# Changing a nanobody against the ParE toxin, step by step

The target was the ParE toxin of the parDE type II toxin-antitoxin system from Bacillota.

Target sequence: MAYNLIITDRADEMIDEKVNYLLIKFKNQQAASHLLNGISVLYDRMEDNPFQFPDSKDPYLLKRGYKEAYISDMDYKMVFRIDGDDLYVVGLFHDLEDYASKVME

Starting nanobody, numbered sequentially along its chain: QVQLVESGGGLVQPGGSLRLSCAASGFSSMLYTMNWYRQVPGQGLEWVTSIDYLGTATYADSVKGRFTVSRDNPKSTVSLQMNSLKPEDTGVYYCMARHVLRGDIQHWGQGTQVTVSS

All structures here were predicted, and every binding outcome was inferred from them rather than measured.

## 1. Serine 29 to aspartate and leucine 31 to methionine

In the binder's CDR1 loop, Ser29 rested against target Asp16, and Leu31 against target Ile15, Asp16, Val19 and Leu36. The double change was predicted to leave the nanobody less able to bind. No reliable pose emerged. Repulsion between aspartates was plausible, but neither change could be blamed separately.

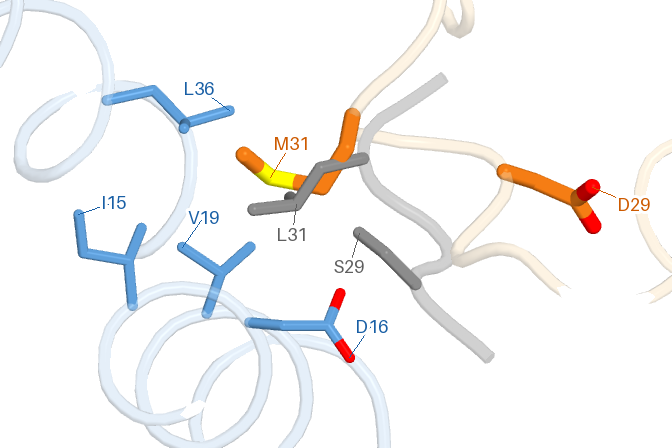
Serine 29 to aspartate and leucine 31 to methionine near target Ile15, Asp16, Val19 and Leu36, with old side chains gray, new ones orange and target residues blue. Throughout, dashed lines are the polar contacts of just the one model drawn; some don't hold up in repeat predictions, and the text doesn't count them.

## 2. Serine 28 to glycine

The binder's Ser28, also in CDR1, only grazed target Asp16. Predicted binding remained comparable after the change, which was not kept. Glycine made the same marginal contact, suggesting that the serine side chain contributed little in this pose.

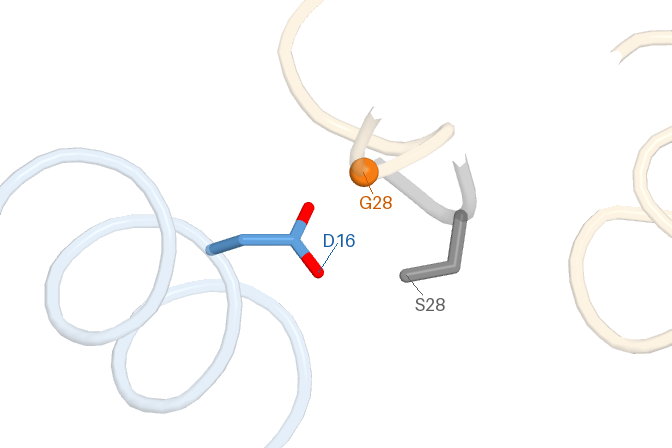
Serine 28 to glycine beside target Asp16.

## 3. Leucine 31 to valine and tyrosine 53 to threonine

The binder's Leu31 touched target Ile15, Asp16, Val19 and Leu36, while Tyr53 in CDR2 touched target Leu23 and Leu36. Against the running best, the computed outcome was a loss. The complex could not be modelled confidently. Either shorter side chain may have left this largely hydrophobic surface poorly covered.

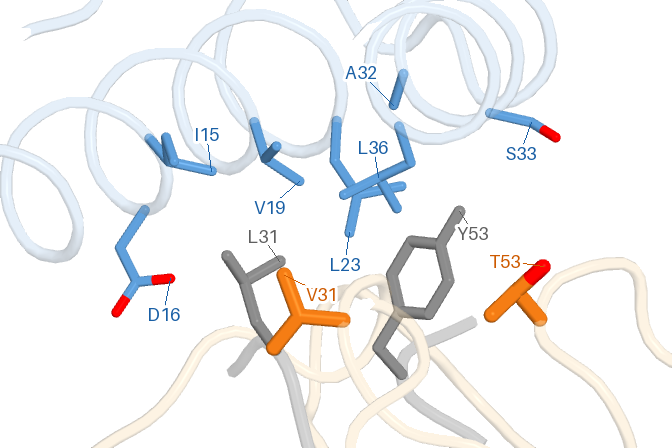
Leucine 31 to valine and tyrosine 53 to threonine near target Ile15, Val19, Leu23 and Leu36.

## 4. Arginine 102 to glycine

Arg102, in the binder's CDR3 loop, lay against target Tyr43. Removing its side chain was predicted to be neutral, and the starting design remained the running best. Glycine made no lasting contact and binder Leu31 lost target Ile15, but a new hydrogen bond from binder Ser29 to target Asp16 may have compensated.

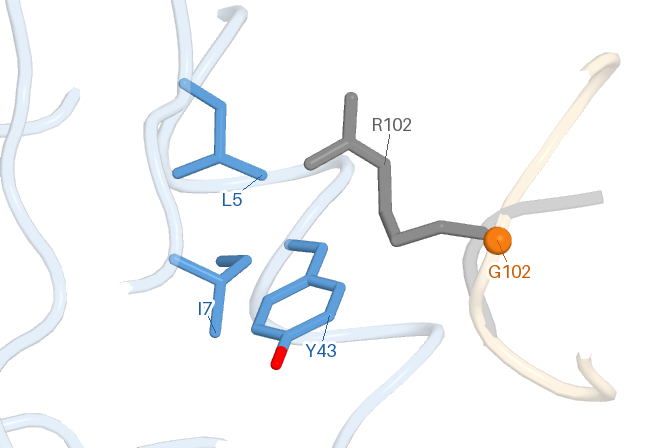
Arginine 102 to glycine near target Leu5, Ile7 and Tyr43.

## 5. Leucine 101 to phenylalanine

Leu101 in CDR3 sat among Ile15, Leu36, Ile39 and Ser40 on the target's helices. The phenylalanine variant was predicted to bind better and became the running best.

The ring kept those contacts and reached target Tyr43. Binder Ser29 gained a hydrogen bond to target Asp12, and binder Leu31 exchanged target Val19 for Asp12. Binder Tyr53 left target Leu23 and Leu36 and bonded to the backbone of Asp16. The benefit may have come from this rearrangement as much as from the ring's own packing.

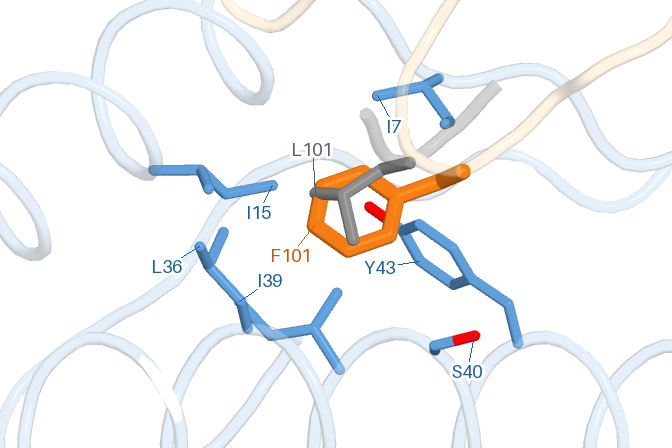
Leucine 101 to phenylalanine among target Ile15, Leu36, Ile39, Ser40 and Tyr43.

## 6. Methionine 30 to tyrosine

In the new running best, Met30 of CDR1 only brushed target Asp16. Modelled binding deteriorated with tyrosine, and the change was dropped. Tyr30 leaned on that aspartate and formed a backbone hydrogen bond to it, so the contacts did not explain the loss.

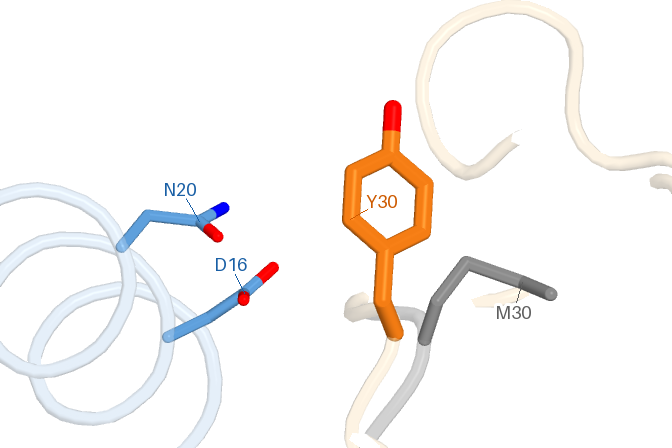
Methionine 30 to tyrosine near target Asp16 and Asn20.

## 7. Serine 29 to arginine

The binder's Ser29 now sat against target Asp12 and Asp16, hydrogen bonding to the former. The predicted result was a large loss relative to the running best. Arginine scarcely reached Asp16, binder Ser28 lost target Asp9, and binder Tyr53 lost its packing and backbone bond with target Asp16. A positive charge might seem suited to this acidic patch, but the long side chain probably did not fit.

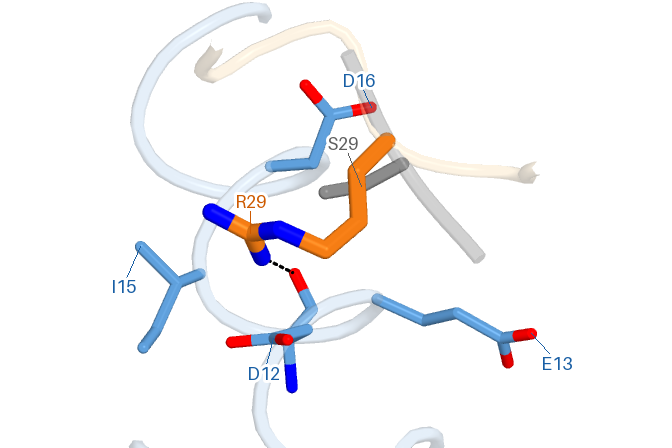
Serine 29 to arginine near target Asp12, Glu13, Ile15 and Asp16.

## 8. Histidine 99 to asparagine

His99 in CDR3 formed a hydrogen bond to target Asp12. The computed call on asparagine was neutral, so histidine stayed. Asn99 had no stable contact, and binder Leu31 and Tyr53 lost some of theirs. However, binder Ser28 and the Ser29 backbone picked up target Asp12, perhaps offsetting these losses.

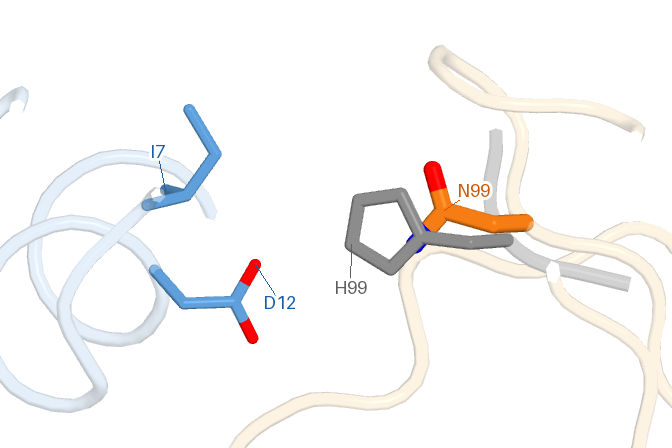
Histidine 99 to asparagine near target Ile7 and Asp12.

## 9. Arginine 102 to glycine, alongside Phe101

The binder's Arg102 now lay along the target strand at Leu5 and Ile7, hydrogen bonding to the Leu5 backbone. Glycine was predicted to weaken binding and was not kept. It held no steady contact, while binder Leu31 lost target Asp12 and binder Phe101 lost target Ile15. A side chain that was dispensable in step 4 apparently mattered once it engaged the strand.

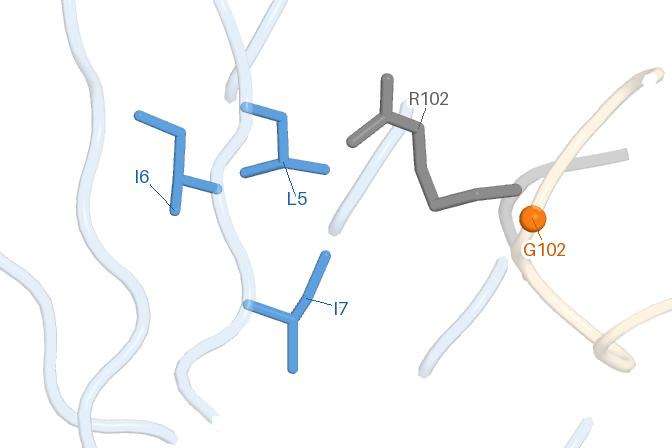
Arginine 102 to glycine beside target Leu5, Ile6 and Ile7.

## 10. Serine 29 to isoleucine

The binder's Ser29 bonded to target Asp12 and touched Asp16. With isoleucine, predicted binding deteriorated sharply, and no trustworthy pose was found. A branched, nonpolar side chain cannot replace a hydroxyl's hydrogen bond, and it probably sat poorly beside the carboxylates.

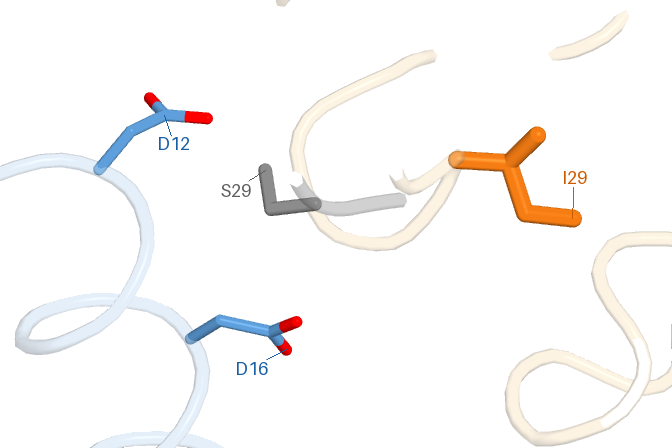
Serine 29 to isoleucine near target Asp12 and Asp16, with the variant laid onto the earlier design's pose.

## 11. Phenylalanine 101 to tyrosine

The binder's Phe101 nestled among target Ile15, Leu36, Ile39, Ser40 and Tyr43. Compared with the running best, tyrosine gave a large computed loss. The binder's placement became uncertain. Tyrosine adds only a hydroxyl, which may have lacked room or a polar partner in this mostly hydrophobic site.

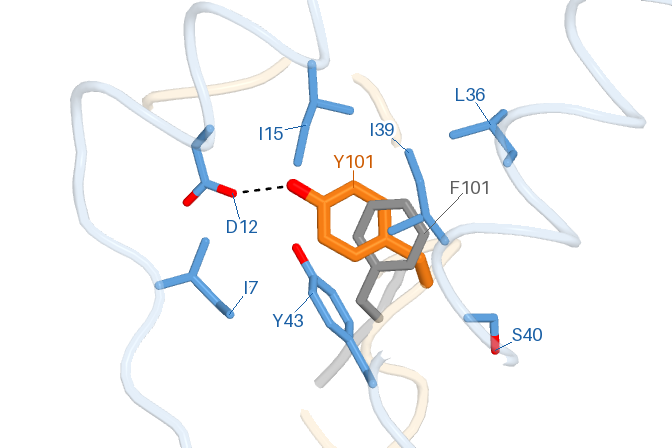
Phenylalanine 101 to tyrosine among target Ile15, Leu36, Ile39, Ser40 and Tyr43.

## 12. Methionine 30 to isoleucine

The binder's Met30 made only glancing contact with target Asp16. The prediction for isoleucine was unfavorable. Ile30 reached target Asp16, Asn20 and Leu23, but binder Ser28 moved from target Asp9 to Asp16, and binder Ser29 lost target Asp12. The extra packing seemingly came at the cost of CDR1's position along the helix.

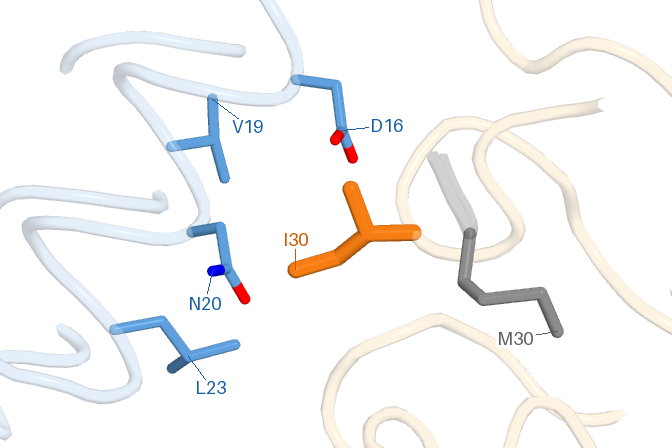
Methionine 30 to isoleucine near target Asp16, Val19, Asn20 and Leu23, with the old binder laid onto the new pose.

## 13. Leucine 31 to phenylalanine

The binder's Leu31 pressed against target Asp12, Ile15 and Asp16. Phenylalanine was predicted to leave the nanobody far less able to bind. Without a dependable pose, crowding by the ring was only a possible cause. The methionine and valine variants had also fared worse, although each carried a second change.

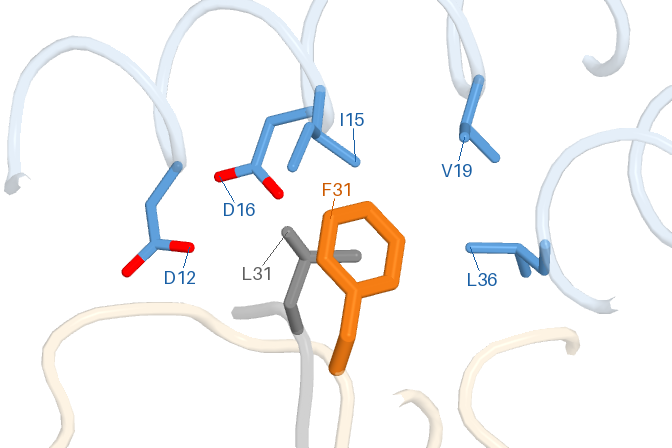
Leucine 31 to phenylalanine near target Asp12, Ile15, Asp16, Val19 and Leu36.

## 14. Serine 29 to lysine

This change replaced the binder serine that bonded to target Asp12 and rested on Asp16. Modelled binding declined. Lysine found no consistent partner, binder Ser28 lost target Asp9, and binder Tyr53 lost its hydrogen bonds to target Asp16. As with arginine, complementary charge apparently could not make up for poor fit.

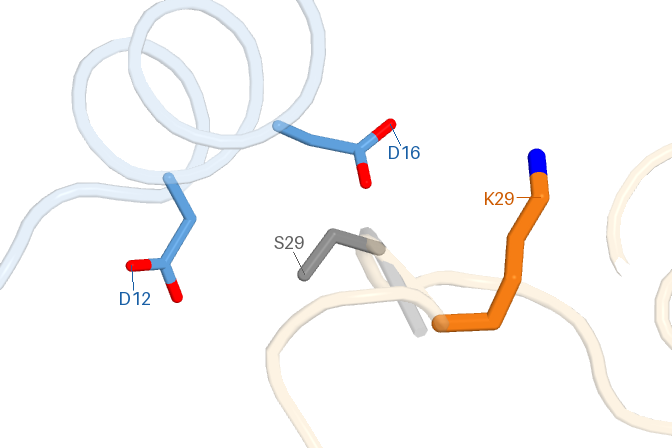
Serine 29 to lysine near target Asp12 and Asp16.

## 15. Serine 29 to aspartate

The binder's Ser29, beside target Asp12 and Asp16, became aspartate with no accompanying change. The predicted outcome was a loss against the running best. Asp29 made only a backbone hydrogen bond to target Asp16, and neighboring CDR1 contacts shifted. Like charges probably pushed it away from target Asp12.

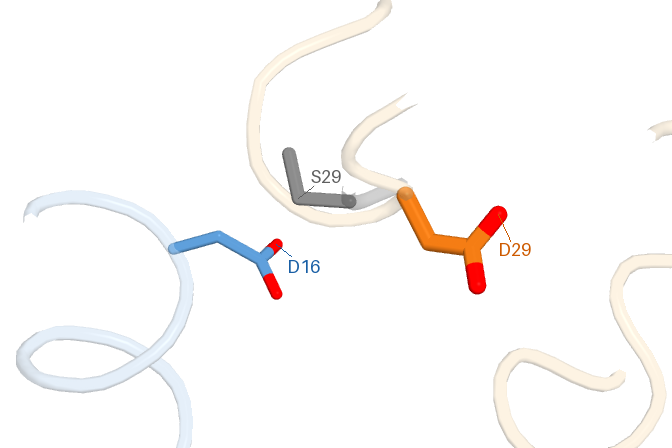
Serine 29 to aspartate near target Asp16, with the old binder laid onto the new pose.

## 16. Methionine 30 to tyrosine and leucine 54 to phenylalanine

The binder's Met30 skimmed target Asp16, while Leu54 in CDR2 touched target Leu23, Ser33 and Leu36. The computed call was favorable, and both changes entered the running best.

Phe54 kept leucine's contacts and added target Gln29 and Ala32. Binder Tyr30 engaged target Asp16 as in step 6, while binder Tyr53 lost some contacts with target Asp16 and Asn20. Because Tyr30 alone had been unfavorable, the gain likely came from Phe54 covering more helical surface, although Phe54 was never tried without it.

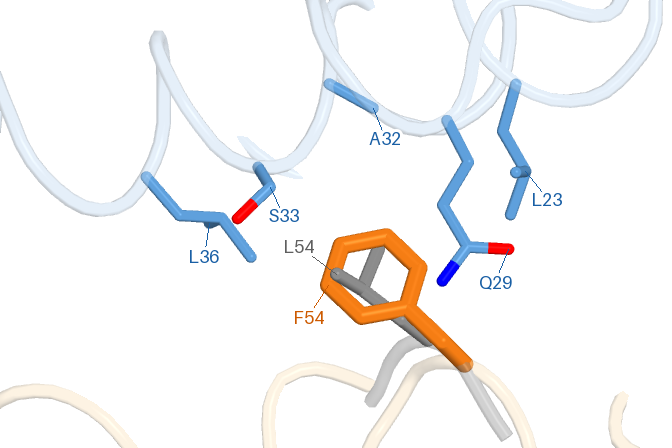
Leucine 54 to phenylalanine against target Leu23, Gln29, Ala32, Ser33 and Leu36.

## 17. Serine 28 to leucine

The binder's Ser28 lay against target Asp9. The leucine variant was predicted to bind much less well and was discarded. Leu28 made no persistent contact, and binder Ser29 lost its hold on target Asp12. Since glycine had been tolerated in the starting design, nonpolar bulk was the likely problem.

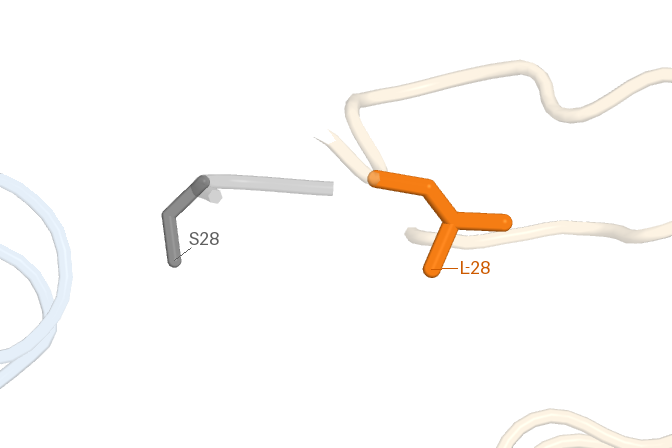
Serine 28 to leucine, with the old binder laid onto the new pose and no target residue close enough to draw.

## 18. Phenylalanine 101 to leucine

The binder's Phe101, touching target Ile15, Leu36, Ile39, Ser40 and Tyr43, reverted to leucine. Predicted binding improved, and the change was kept.

Leucine now reached all the same residues. Binder Ser28 gained a hydrogen bond to target Asp12 as binder Leu31 lost contact with it, and binder Arg102 exchanged target Ile7 for Tyr43. Given the opposite result in step 5, the preferred side chain apparently depended on the rest of the interface, which now included binder Tyr30 and Phe54.

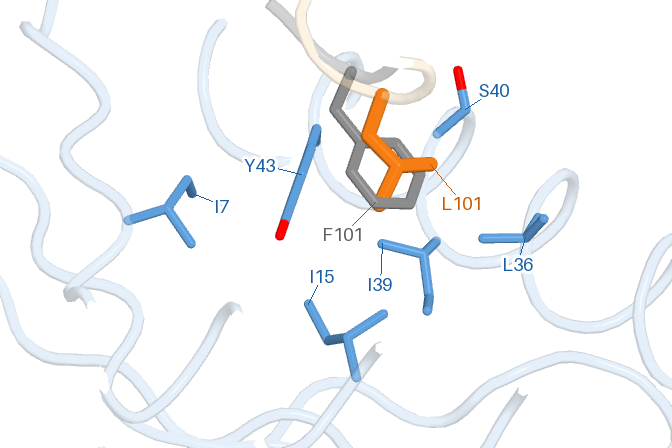
Phenylalanine 101 to leucine among target Ile7, Ile15, Leu36, Ile39, Ser40 and Tyr43.

## The final design and what the predictions favored

The best design overall differed from the start only by methionine 30 to tyrosine and leucine 54 to phenylalanine. It was predicted to bind far better than the start, with moderate confidence in the modelled interface.

Final sequence: QVQLVESGGGLVQPGGSLRLSCAASGFSSYLYTMNWYRQVPGQGLEWVTSIDYFGTATYADSVKGRFTVSRDNPKSTVSLQMNSLKPEDTGVYYCMARHVLRGDIQHWGQGTQVTVSS

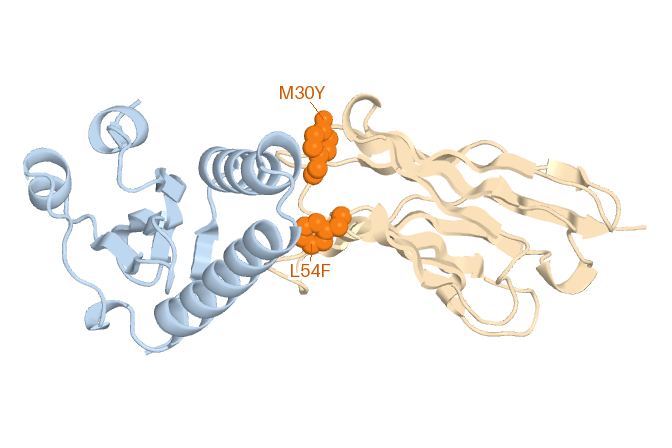
The whole final complex, with the target pale blue, the binder pale orange and side chains that differ from the start as orange spheres.

On the hydrophobic surface around target Ile15, Leu23, Leu36 and Ile39, the predictions favored nonpolar binder side chains: leucine at 31, phenylalanine at 54 (tried only with Tyr30), and leucine or phenylalanine at 101, depending on context. Binder Tyr53 combined packing against target Val19 and Leu23 with a hydrogen bond to Asp16.

Along the acidic stretch of target Asp9, Asp12 and Asp16, they favored small binder residues at 28 and 29, above all a serine at 29 bonded to Asp12. They also favored keeping binder Arg102, which ended with a hydrogen bond to the backbone of target Leu5 and a salt bridge to target Glu47.

The predictions argued against leucine at binder position 28, charged or bulky residues at 29, phenylalanine at 31 and tyrosine at 101. Extra contacts from position 30 alone did not help either.